Student: How does a small helical binder grip a surface where greasy side chains lie among charged and polar ones?

Tutor: It has to cover the hydrocarbon without stranding polar groups away from water or a partner. That is the problem on this target, a TerB family tellurite resistance protein from Bacteroidota, or possibly one domain of it. Every structure and binding effect here is inferred by computation, not observed.

Student: The target's sequence is: MQNESYHLGLLHFVHLLVTVDGHIDERERAAILAIKKEENISDKVFHDFEMKAESASEPEIYTDGIAYFAAYTDEEKLAAFVHLYKLAEADASITNKEVRFLLYGLKATKISFEDVVLTAGMSGK

The starting minibinder is: SQDKEIQNLFGRIQSAKDVETAISATKELLKLVKNMIKNPDPESDWSKKELKDMYDSLEEALDGFEKAYKAEQ

Co-folded model of the target and the binder:
Amino acid sequence: MQNESYHLGLLHFVHLLVTVDGHIDERERAAILAIKKEENISDKVFHDFEMKAESASEPEIYTDGIAYFAAYTDEEKLAAFVHLYKLAEADASITNKEVRFLLYGLKATKISFEDVVLTAGMSGK
Amino acid sequence: SQDKEIQNLFGRIQSAKDVETAISATKELLKLVKNMIKNPDPESDWSKKELKDMYDSLEEALDGFEKAYKAEQ
Repeated sequence: MQNESYHLGLLHFVHLLVTVDGHIDERERAAILAIKKEENISDKVFHDFEMKAESASEPEIYTDGIAYFAAYTDEEKLAAFVHLYKLAEADASITNKEVRFLLYGLKATKISFEDVVLTAGMSGK
Repeated sequence: SQDKEIQNLFGRIQSAKDVETAISATKELLKLVKNMIKNPDPESDWSKKELKDMYDSLEEALDGFEKAYKAEQ
């Protein structure tokens, strides 16, 4: 129960990142499922979000994602952005839209870019 | 293209395995972005405002990386 808000916020931003360039490819879907497994996101929460993603507008998903992140602890914000970082890295080549999303997303949520990089890269992730 | 260089350098920062690599790549990206602000590239997808925003974010990150490096010494 207490992790559901964390999981929903994470899924909102994961969705926004993977859809920034259009269709989700097989590599991105595999990475999404790895995040689901790593965070022990329940099938119910995951499927409920997928239903929302099919029907809700991109501005609605963005607005709700920001609201979830606003309630995050600093540790939760950092953990979430480490996932987003790794997801963007799964592509062979990061795009301008992905660079823009990550930088402006960090600014909007007041998360330190250098802390995300150090946490993700220096920890061997 | 300069947009490709941004993407490559951002990727190098993102995938850095040590603080020194992150610092070096960030400095390279700052130099490129500063040059693009002064000498606009009509082929770039980045606006001048966006480049200035990126520059400020990267300067902040460089300061953080340099502090982390000093703490490792």

How do I tell their residues apart?

Tutor: All swaps are in the 73-residue binder, and every residue we name from 85 upward is the target's. Each variant is built on the running best and compared with it.

Student: Take Glu60 to Lys, in helix 3. The glutamate only grazes Glu114.

Tutor: The calculation strongly disfavors it and finds no reliable binding arrangement. Opposite charges might be expected to help, and the contacts don't explain the result.

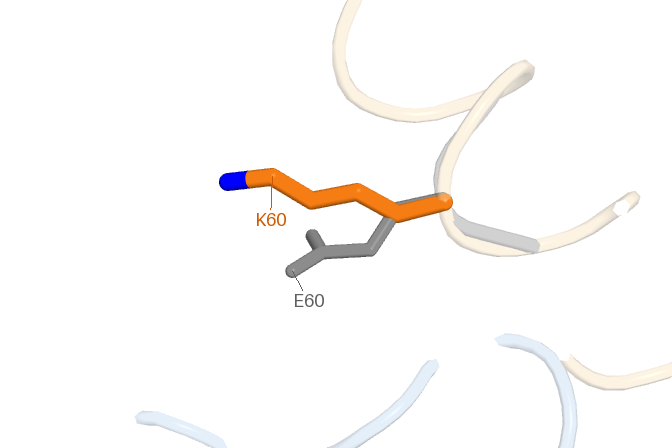
Glu60 to Lys overlaid on the earlier pose, with no target residue near enough to draw; close-ups show old side chains in gray, new in orange and target residues in blue. Only one of the repeated predictions is pictured each time, with dashes for its possible hydrogen bonds; a bond that most other predictions lack is treated as absent in the text.

Student: What about Glu60 to Lys with Ala68 to Tyr? That helix 3 alanine just brushes Leu118.

Tutor: This pair is favored and becomes the running best. Tyr68 rests on Leu118, while Lys60 hardly reaches Glu114. Since lysine alone fares badly, the tyrosine probably makes the difference, covering hydrocarbon that alanine leaves exposed.

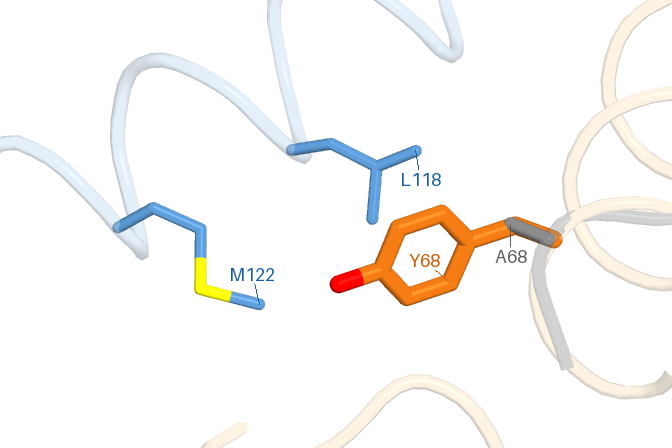
Ala68 to Tyr, with the target's Leu118 and Met122.

Student: And Ile13 to Tyr with Phe65 to His? Ile13, in helix 1, touches Phe113 and Val117; Phe65, in helix 3, covers Glu114, Val117 and Leu118.

Tutor: They are heavily disfavored, with no dependable pose. Tyrosine may crowd the patch, or histidine may be too polar for it; the two effects can't be separated.

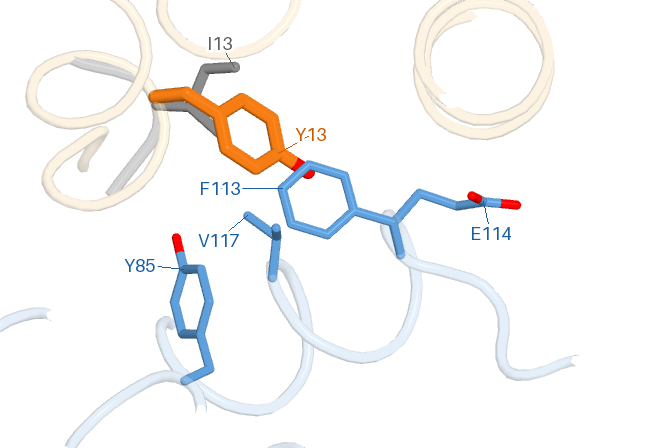
Ile13 to Tyr overlaid on the earlier pose, with Tyr85, Phe113, Glu114 and Val117.

Student: How about Gln7 to Phe with Ala61 to His? Gln7, in helix 1, lies against Thr95 and Asn96; Ala61, in helix 3, skims Phe113 and Glu114.

Tutor: The calculation goes strongly against them and can't place the binder with confidence. Both swaps add rigid rings, and either might fit poorly.

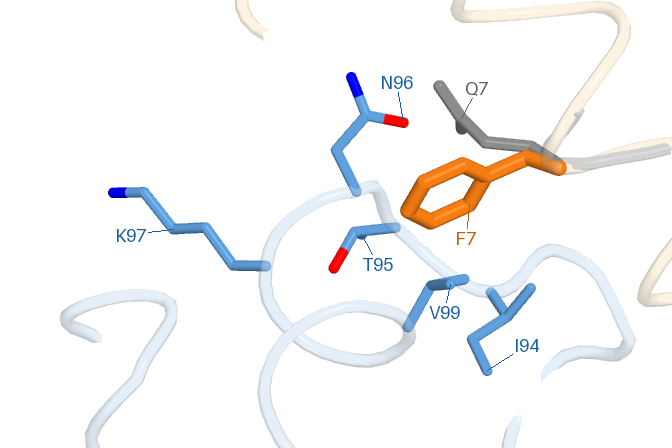
Gln7 to Phe overlaid on the earlier pose, with Ile94, Thr95, Asn96, Lys97 and Val99.

Student: Consider Gly11 to Leu and Gln14 to Met, in helix 1. Gly11 scarcely meets Ile94, and Gln14 touches Tyr85 and Glu89.

Tutor: The calculation favors them, and both carry forward. Leu11 reaches Glu89, Ala92 and Ser93, while Met14 nestles among Tyr85, Ile94 and Leu102. Either could help by burying more nonpolar surface, and replacing glycine may also steady the helix.

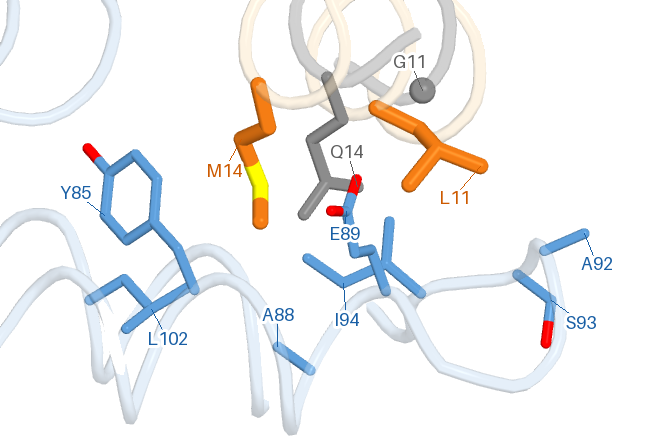
Gln14 to Met and Gly11 to Leu, with Tyr85, Ala88, Glu89, Ala92, Ser93, Ile94 and Leu102.

Student: What does Trp46 to Leu do? This loop tryptophan hydrogen-bonds to Asn96 and lies across Asn96, Val99 and Arg100.

Tutor: It is disfavored. Leucine keeps only the contact with Asn96, without the hydrogen bond. Tryptophan's broad ring and its NH donor both seem useful here.

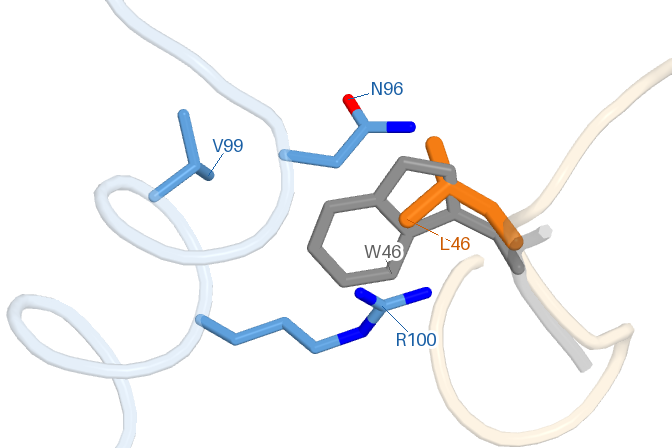
Trp46 to Leu, with Asn96, Val99 and Arg100.

Student: Suppose we take Met14 to Lys and Lys60 back to Glu. Met14 touches Tyr85, Ile94 and Leu102; Lys60 grazes Glu114.

Tutor: That variant is strongly disfavored. Lys14 forms a salt bridge with Glu89 and hydrogen-bonds to Tyr85, but leaves Leu102. The cost of putting a charge in a greasy hollow may outweigh those gains, though Glu60, still marginally touching Glu114, could contribute.

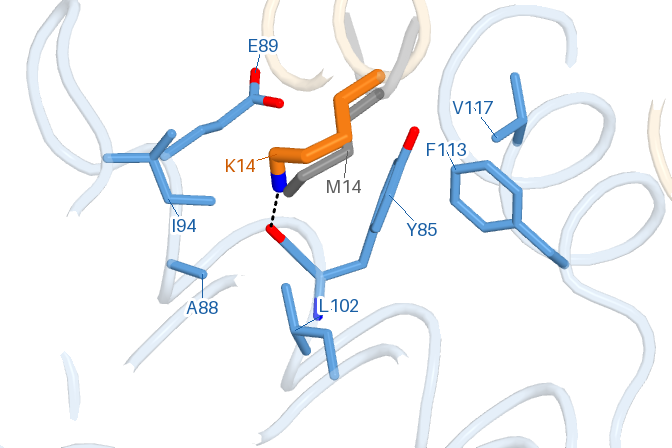
Met14 to Lys, with Tyr85, Ala88, Glu89, Ile94, Leu102, Phe113 and Val117.

Student: And Glu50 to Asn with Asp53 to Ala, in helix 3? Both contact Tyr104, and they form salt bridges with Arg100 and Lys107, respectively.

Tutor: The calculation disfavors these by a wide margin. Asn50 hydrogen-bonds to Tyr104, Ala53 hardly touches it, and both salt bridges vanish. This positively charged stretch probably needs acidic partners, though neither swap is tested alone.

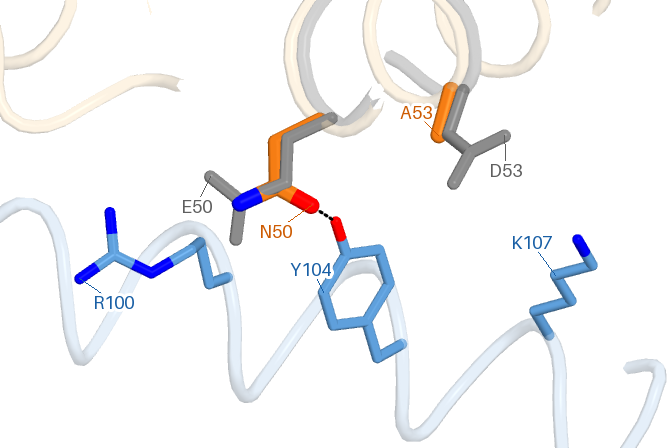
Glu50 to Asn and Asp53 to Ala, with Arg100, Tyr104 and Lys107.

Student: What about Arg12 to Lys in helix 1 and Asp56 to Glu in helix 3? Neither old residue has a lasting target contact.

Tutor: The calculation is indifferent, so the running best stands. Both keep their charge and stay off the target, which probably explains it. Lys60 shows a salt bridge to Glu114 here, without evident gain.

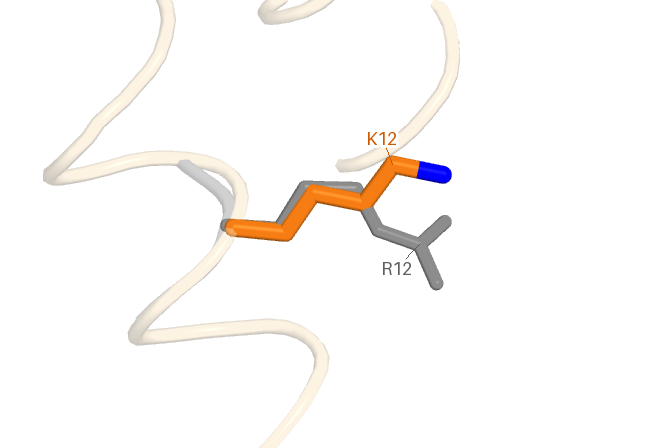
Arg12 to Lys, with no target residue near enough to draw.

Student: How does Gln7 to Phe fare alone? The glutamine now touches Ile94 and Thr95 and hydrogen-bonds to Asn96.

Tutor: It is sharply disfavored. The ring meets Thr95 and Val99 but cannot replace the hydrogen bond, and the binder's Asp3 loses Asn96 too. The swap appears to disrupt a small polar network.

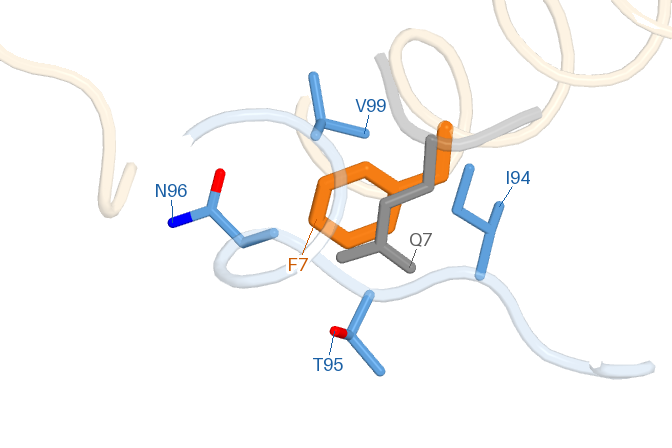
Gln7 to Phe, with Ile94, Thr95, Asn96 and Val99.

Student: Take Leu11 to Met with Ala61 to Val. Leu11 sits against Glu89, Ala92 and Ser93, and Ala61 against Phe113.

Tutor: The pair is disfavored. Met11 trades Ala92 for Ile94, Val61 stays on Phe113, and Asp53 loses Tyr104, although other contacts appear. Valine suits helices less well than alanine, but the cause is unclear.

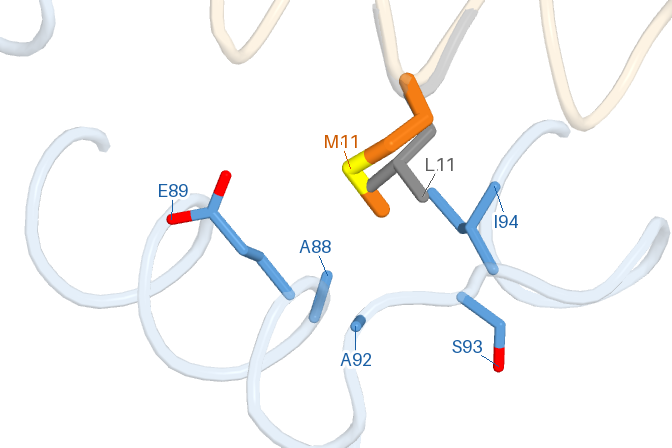
Leu11 to Met, with Ala88, Glu89, Ala92, Ser93 and Ile94.

Student: And Phe10 to Tyr? This helix 1 ring contacts Ile94, Val99, Leu103 and Phe113.

Tutor: The calculation favors tyrosine, giving a new running best. Tyr10 keeps just Val99 and Phe113, but Met14 and Leu58 now reach Phe113, and Gln7 settles against Asn96. The hydroxyl shows no hydrogen bond to the target, so the gain may come from how its neighbors repack.

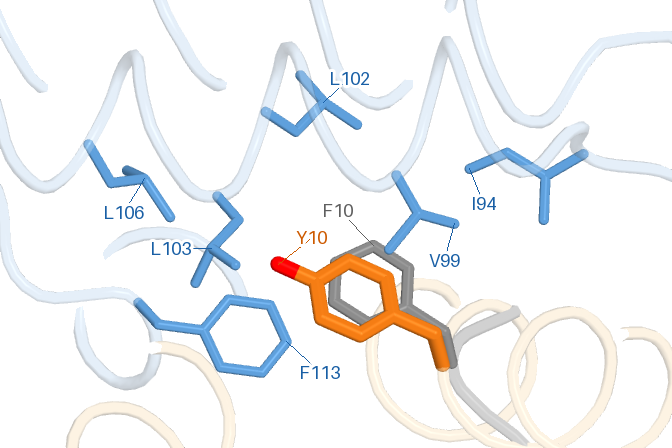
Phe10 to Tyr, with Ile94, Val99, Leu102, Leu103, Leu106 and Phe113.

Student: What if Tyr10 returns to Phe, along with Ser15 to Thr in helix 1? Tyr10 touches Val99 and Phe113; Ser15 brushes Glu89.

Tutor: This is disfavored. Thr15 leans on Glu89 and Phe10 regains Ile94 and Leu103, but Met14 and Leu58 leave Phe113. Undoing the tyrosine could account for it, so threonine's effect is uncertain.

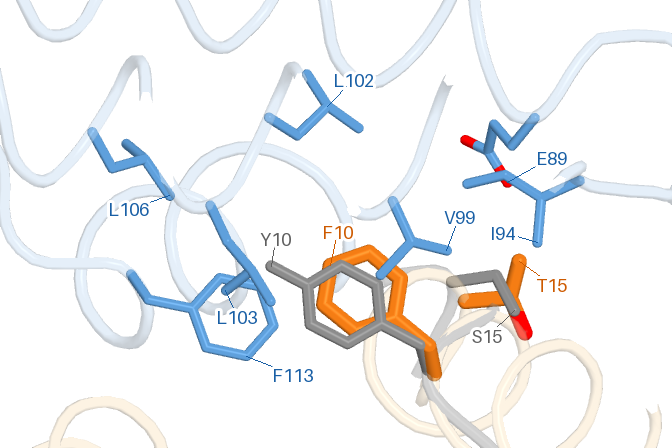
Tyr10 to Phe and Ser15 to Thr, with Glu89, Ile94, Val99, Leu102, Leu103, Leu106 and Phe113.

Student: And Tyr10 to Phe with Leu11 to Val? The tyrosine covers Val99 and Phe113, the leucine Glu89, Ala92 and Ser93.

Tutor: The calculation disfavors that too. Phe10 spreads over more of the patch, yet Leu58 again loses Phe113, and the shorter Val11 reaches only Ile94. Either swap could be responsible; a ring touching more residues need not make a better design.

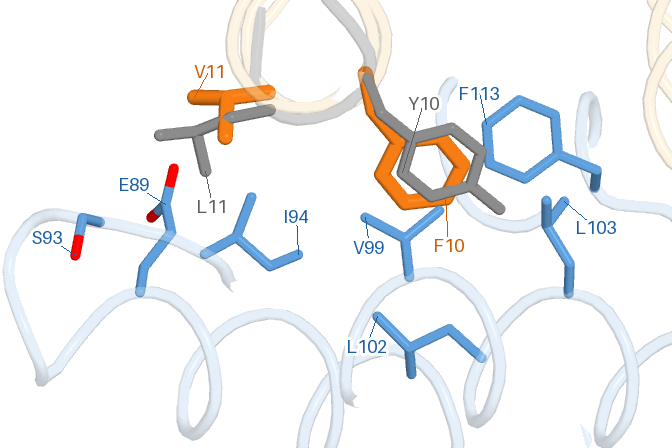
Tyr10 to Phe and Leu11 to Val, with Glu89, Ser93, Ile94, Val99, Leu102, Leu103 and Phe113.

Student: Consider Gln7 to His with Glu50 to Tyr. Gln7 hydrogen-bonds to Asn96; Glu50 pairs with Arg100 and touches Tyr104.

Tutor: They are strongly disfavored, and no trustworthy pose emerges. Each puts a ring in place of a flexible polar side chain, plausibly disturbing the pairing at either site.

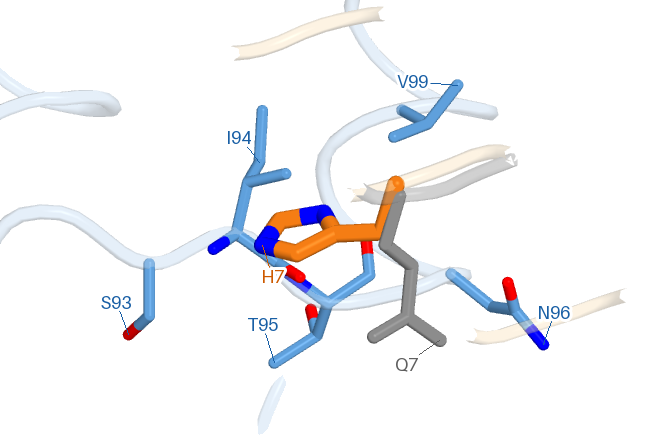
Gln7 to His overlaid on the earlier pose, with Ser93, Ile94, Thr95, Asn96 and Val99.

Student: How about Glu50 to Asp with Met54 to Ile? Glu50 meets Arg100 and Tyr104, and Met54, also in helix 3, rests on Leu103.

Tutor: The pair is neither favored nor disfavored, and isn't kept. Asp50 retains the salt bridge and hydrogen-bonds to Tyr104, while Ile54 draws back from Leu103 and the binder's Asp45 loses Arg100. Charge may matter more than length at position 50.

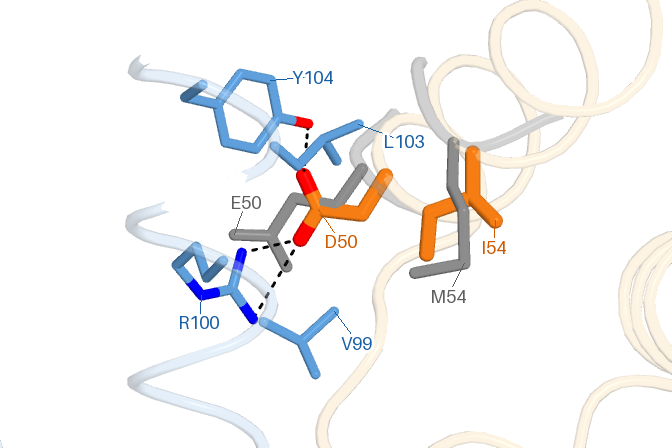
Glu50 to Asp and Met54 to Ile, with Val99, Arg100, Leu103 and Tyr104.

Student: And Val19 to Ile, in helix 2? The valine only skims Met122.

Tutor: The calculation sees no real difference, so valine stays. Isoleucine sits more closely against Met122, but this contact is probably too peripheral to matter.

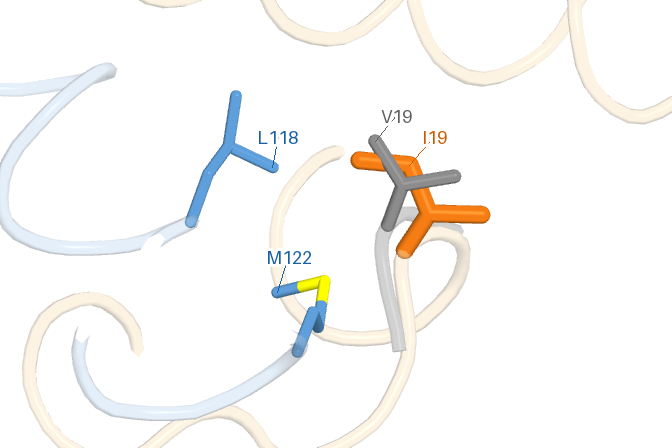
Val19 to Ile, with Leu118 and Met122.

Student: What about Asp3 to Asn with Leu58 to Ala? Asp3, in helix 1, hydrogen-bonds to Asn96; Leu58, in helix 3, touches Phe113.

Tutor: These are heavily disfavored. Asn3 keeps its hydrogen bond, but Ala58 falls short of the target and Trp46 loses its bond to Asn96. A gap beside Phe113 is a plausible cause, though the lost charge could also matter.

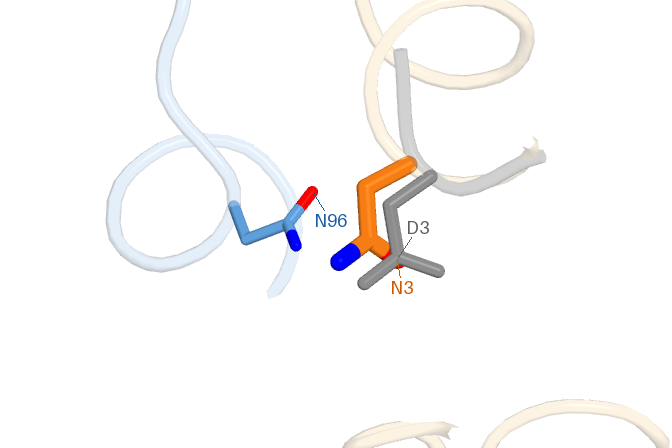
Asp3 to Asn, with Asn96.

Student: And Asp18 to Asn? This loop residue makes glancing contact with Met122.

Tutor: It leaves the calculation essentially unmoved and isn't adopted. Asparagine's contact is just as faint, so the charge here seems unimportant.

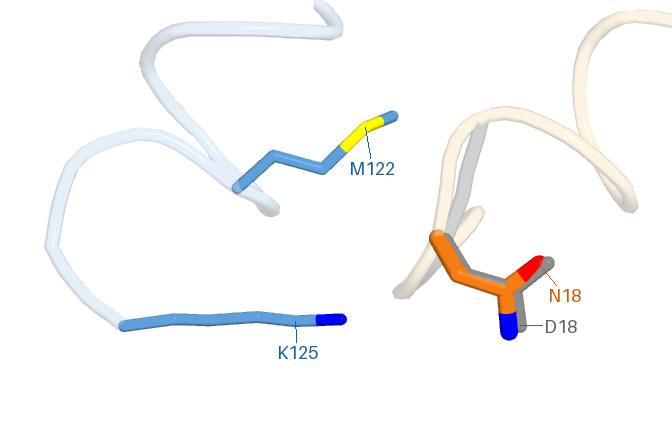
Asp18 to Asn, with Met122 and Lys125.

Student: Which design comes out best overall?

Tutor: The one carrying Phe10 to Tyr, Gly11 to Leu, Gln14 to Met, Glu60 to Lys and Ala68 to Tyr. The calculation strongly favors it over the start and is confident in its interface, though real binding is unknown.

Its sequence is: SQDKEIQNLYLRIMSAKDVETAISATKELLKLVKNMIKNPDPESDWSKKELKDMYDSLEKALDGFEKYYKAEQ

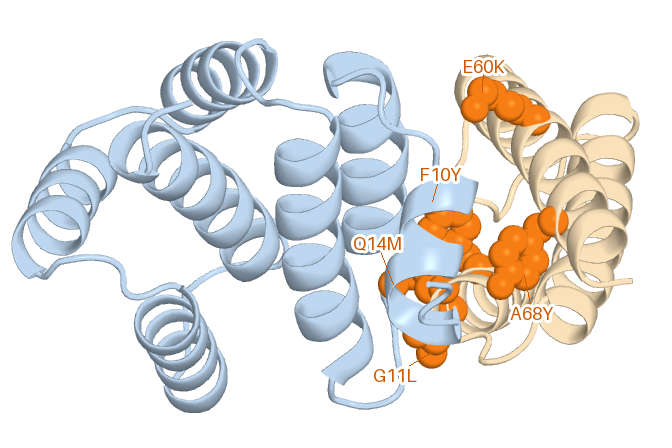
The whole final complex, with the target pale blue, the binder pale orange and side chains that differ from the start as orange spheres.

Student: So what does this target want from a binder?

Tutor: The predictions favor a hydrophobic center around the target's Phe113, formed by the binder's Tyr10, Ile13, Met14 and Leu58, with tyrosine preferred to phenylalanine at 10. Leu11 extends the cover toward Ala92, and the aromatic Phe65 and Tyr68 cover Leu118.

Around that center they favor matched polar groups: Asp3, Gln7 and Trp46 hydrogen-bonding to Asn96, acids at 45 and 50 facing Arg100, and Asp53 beside Tyr104. Lys60 pairs with Glu114 in the final model, but shows no benefit alone. Conservative swaps at 12, 18, 19 and 56 make little difference.

They argue most clearly against phenylalanine at 7 and leucine at 46. Paired swaps also suggest avoiding a charge at 14, loss of the acids at 50 and 53, a small side chain at 58, and polar rings at 13 and 65.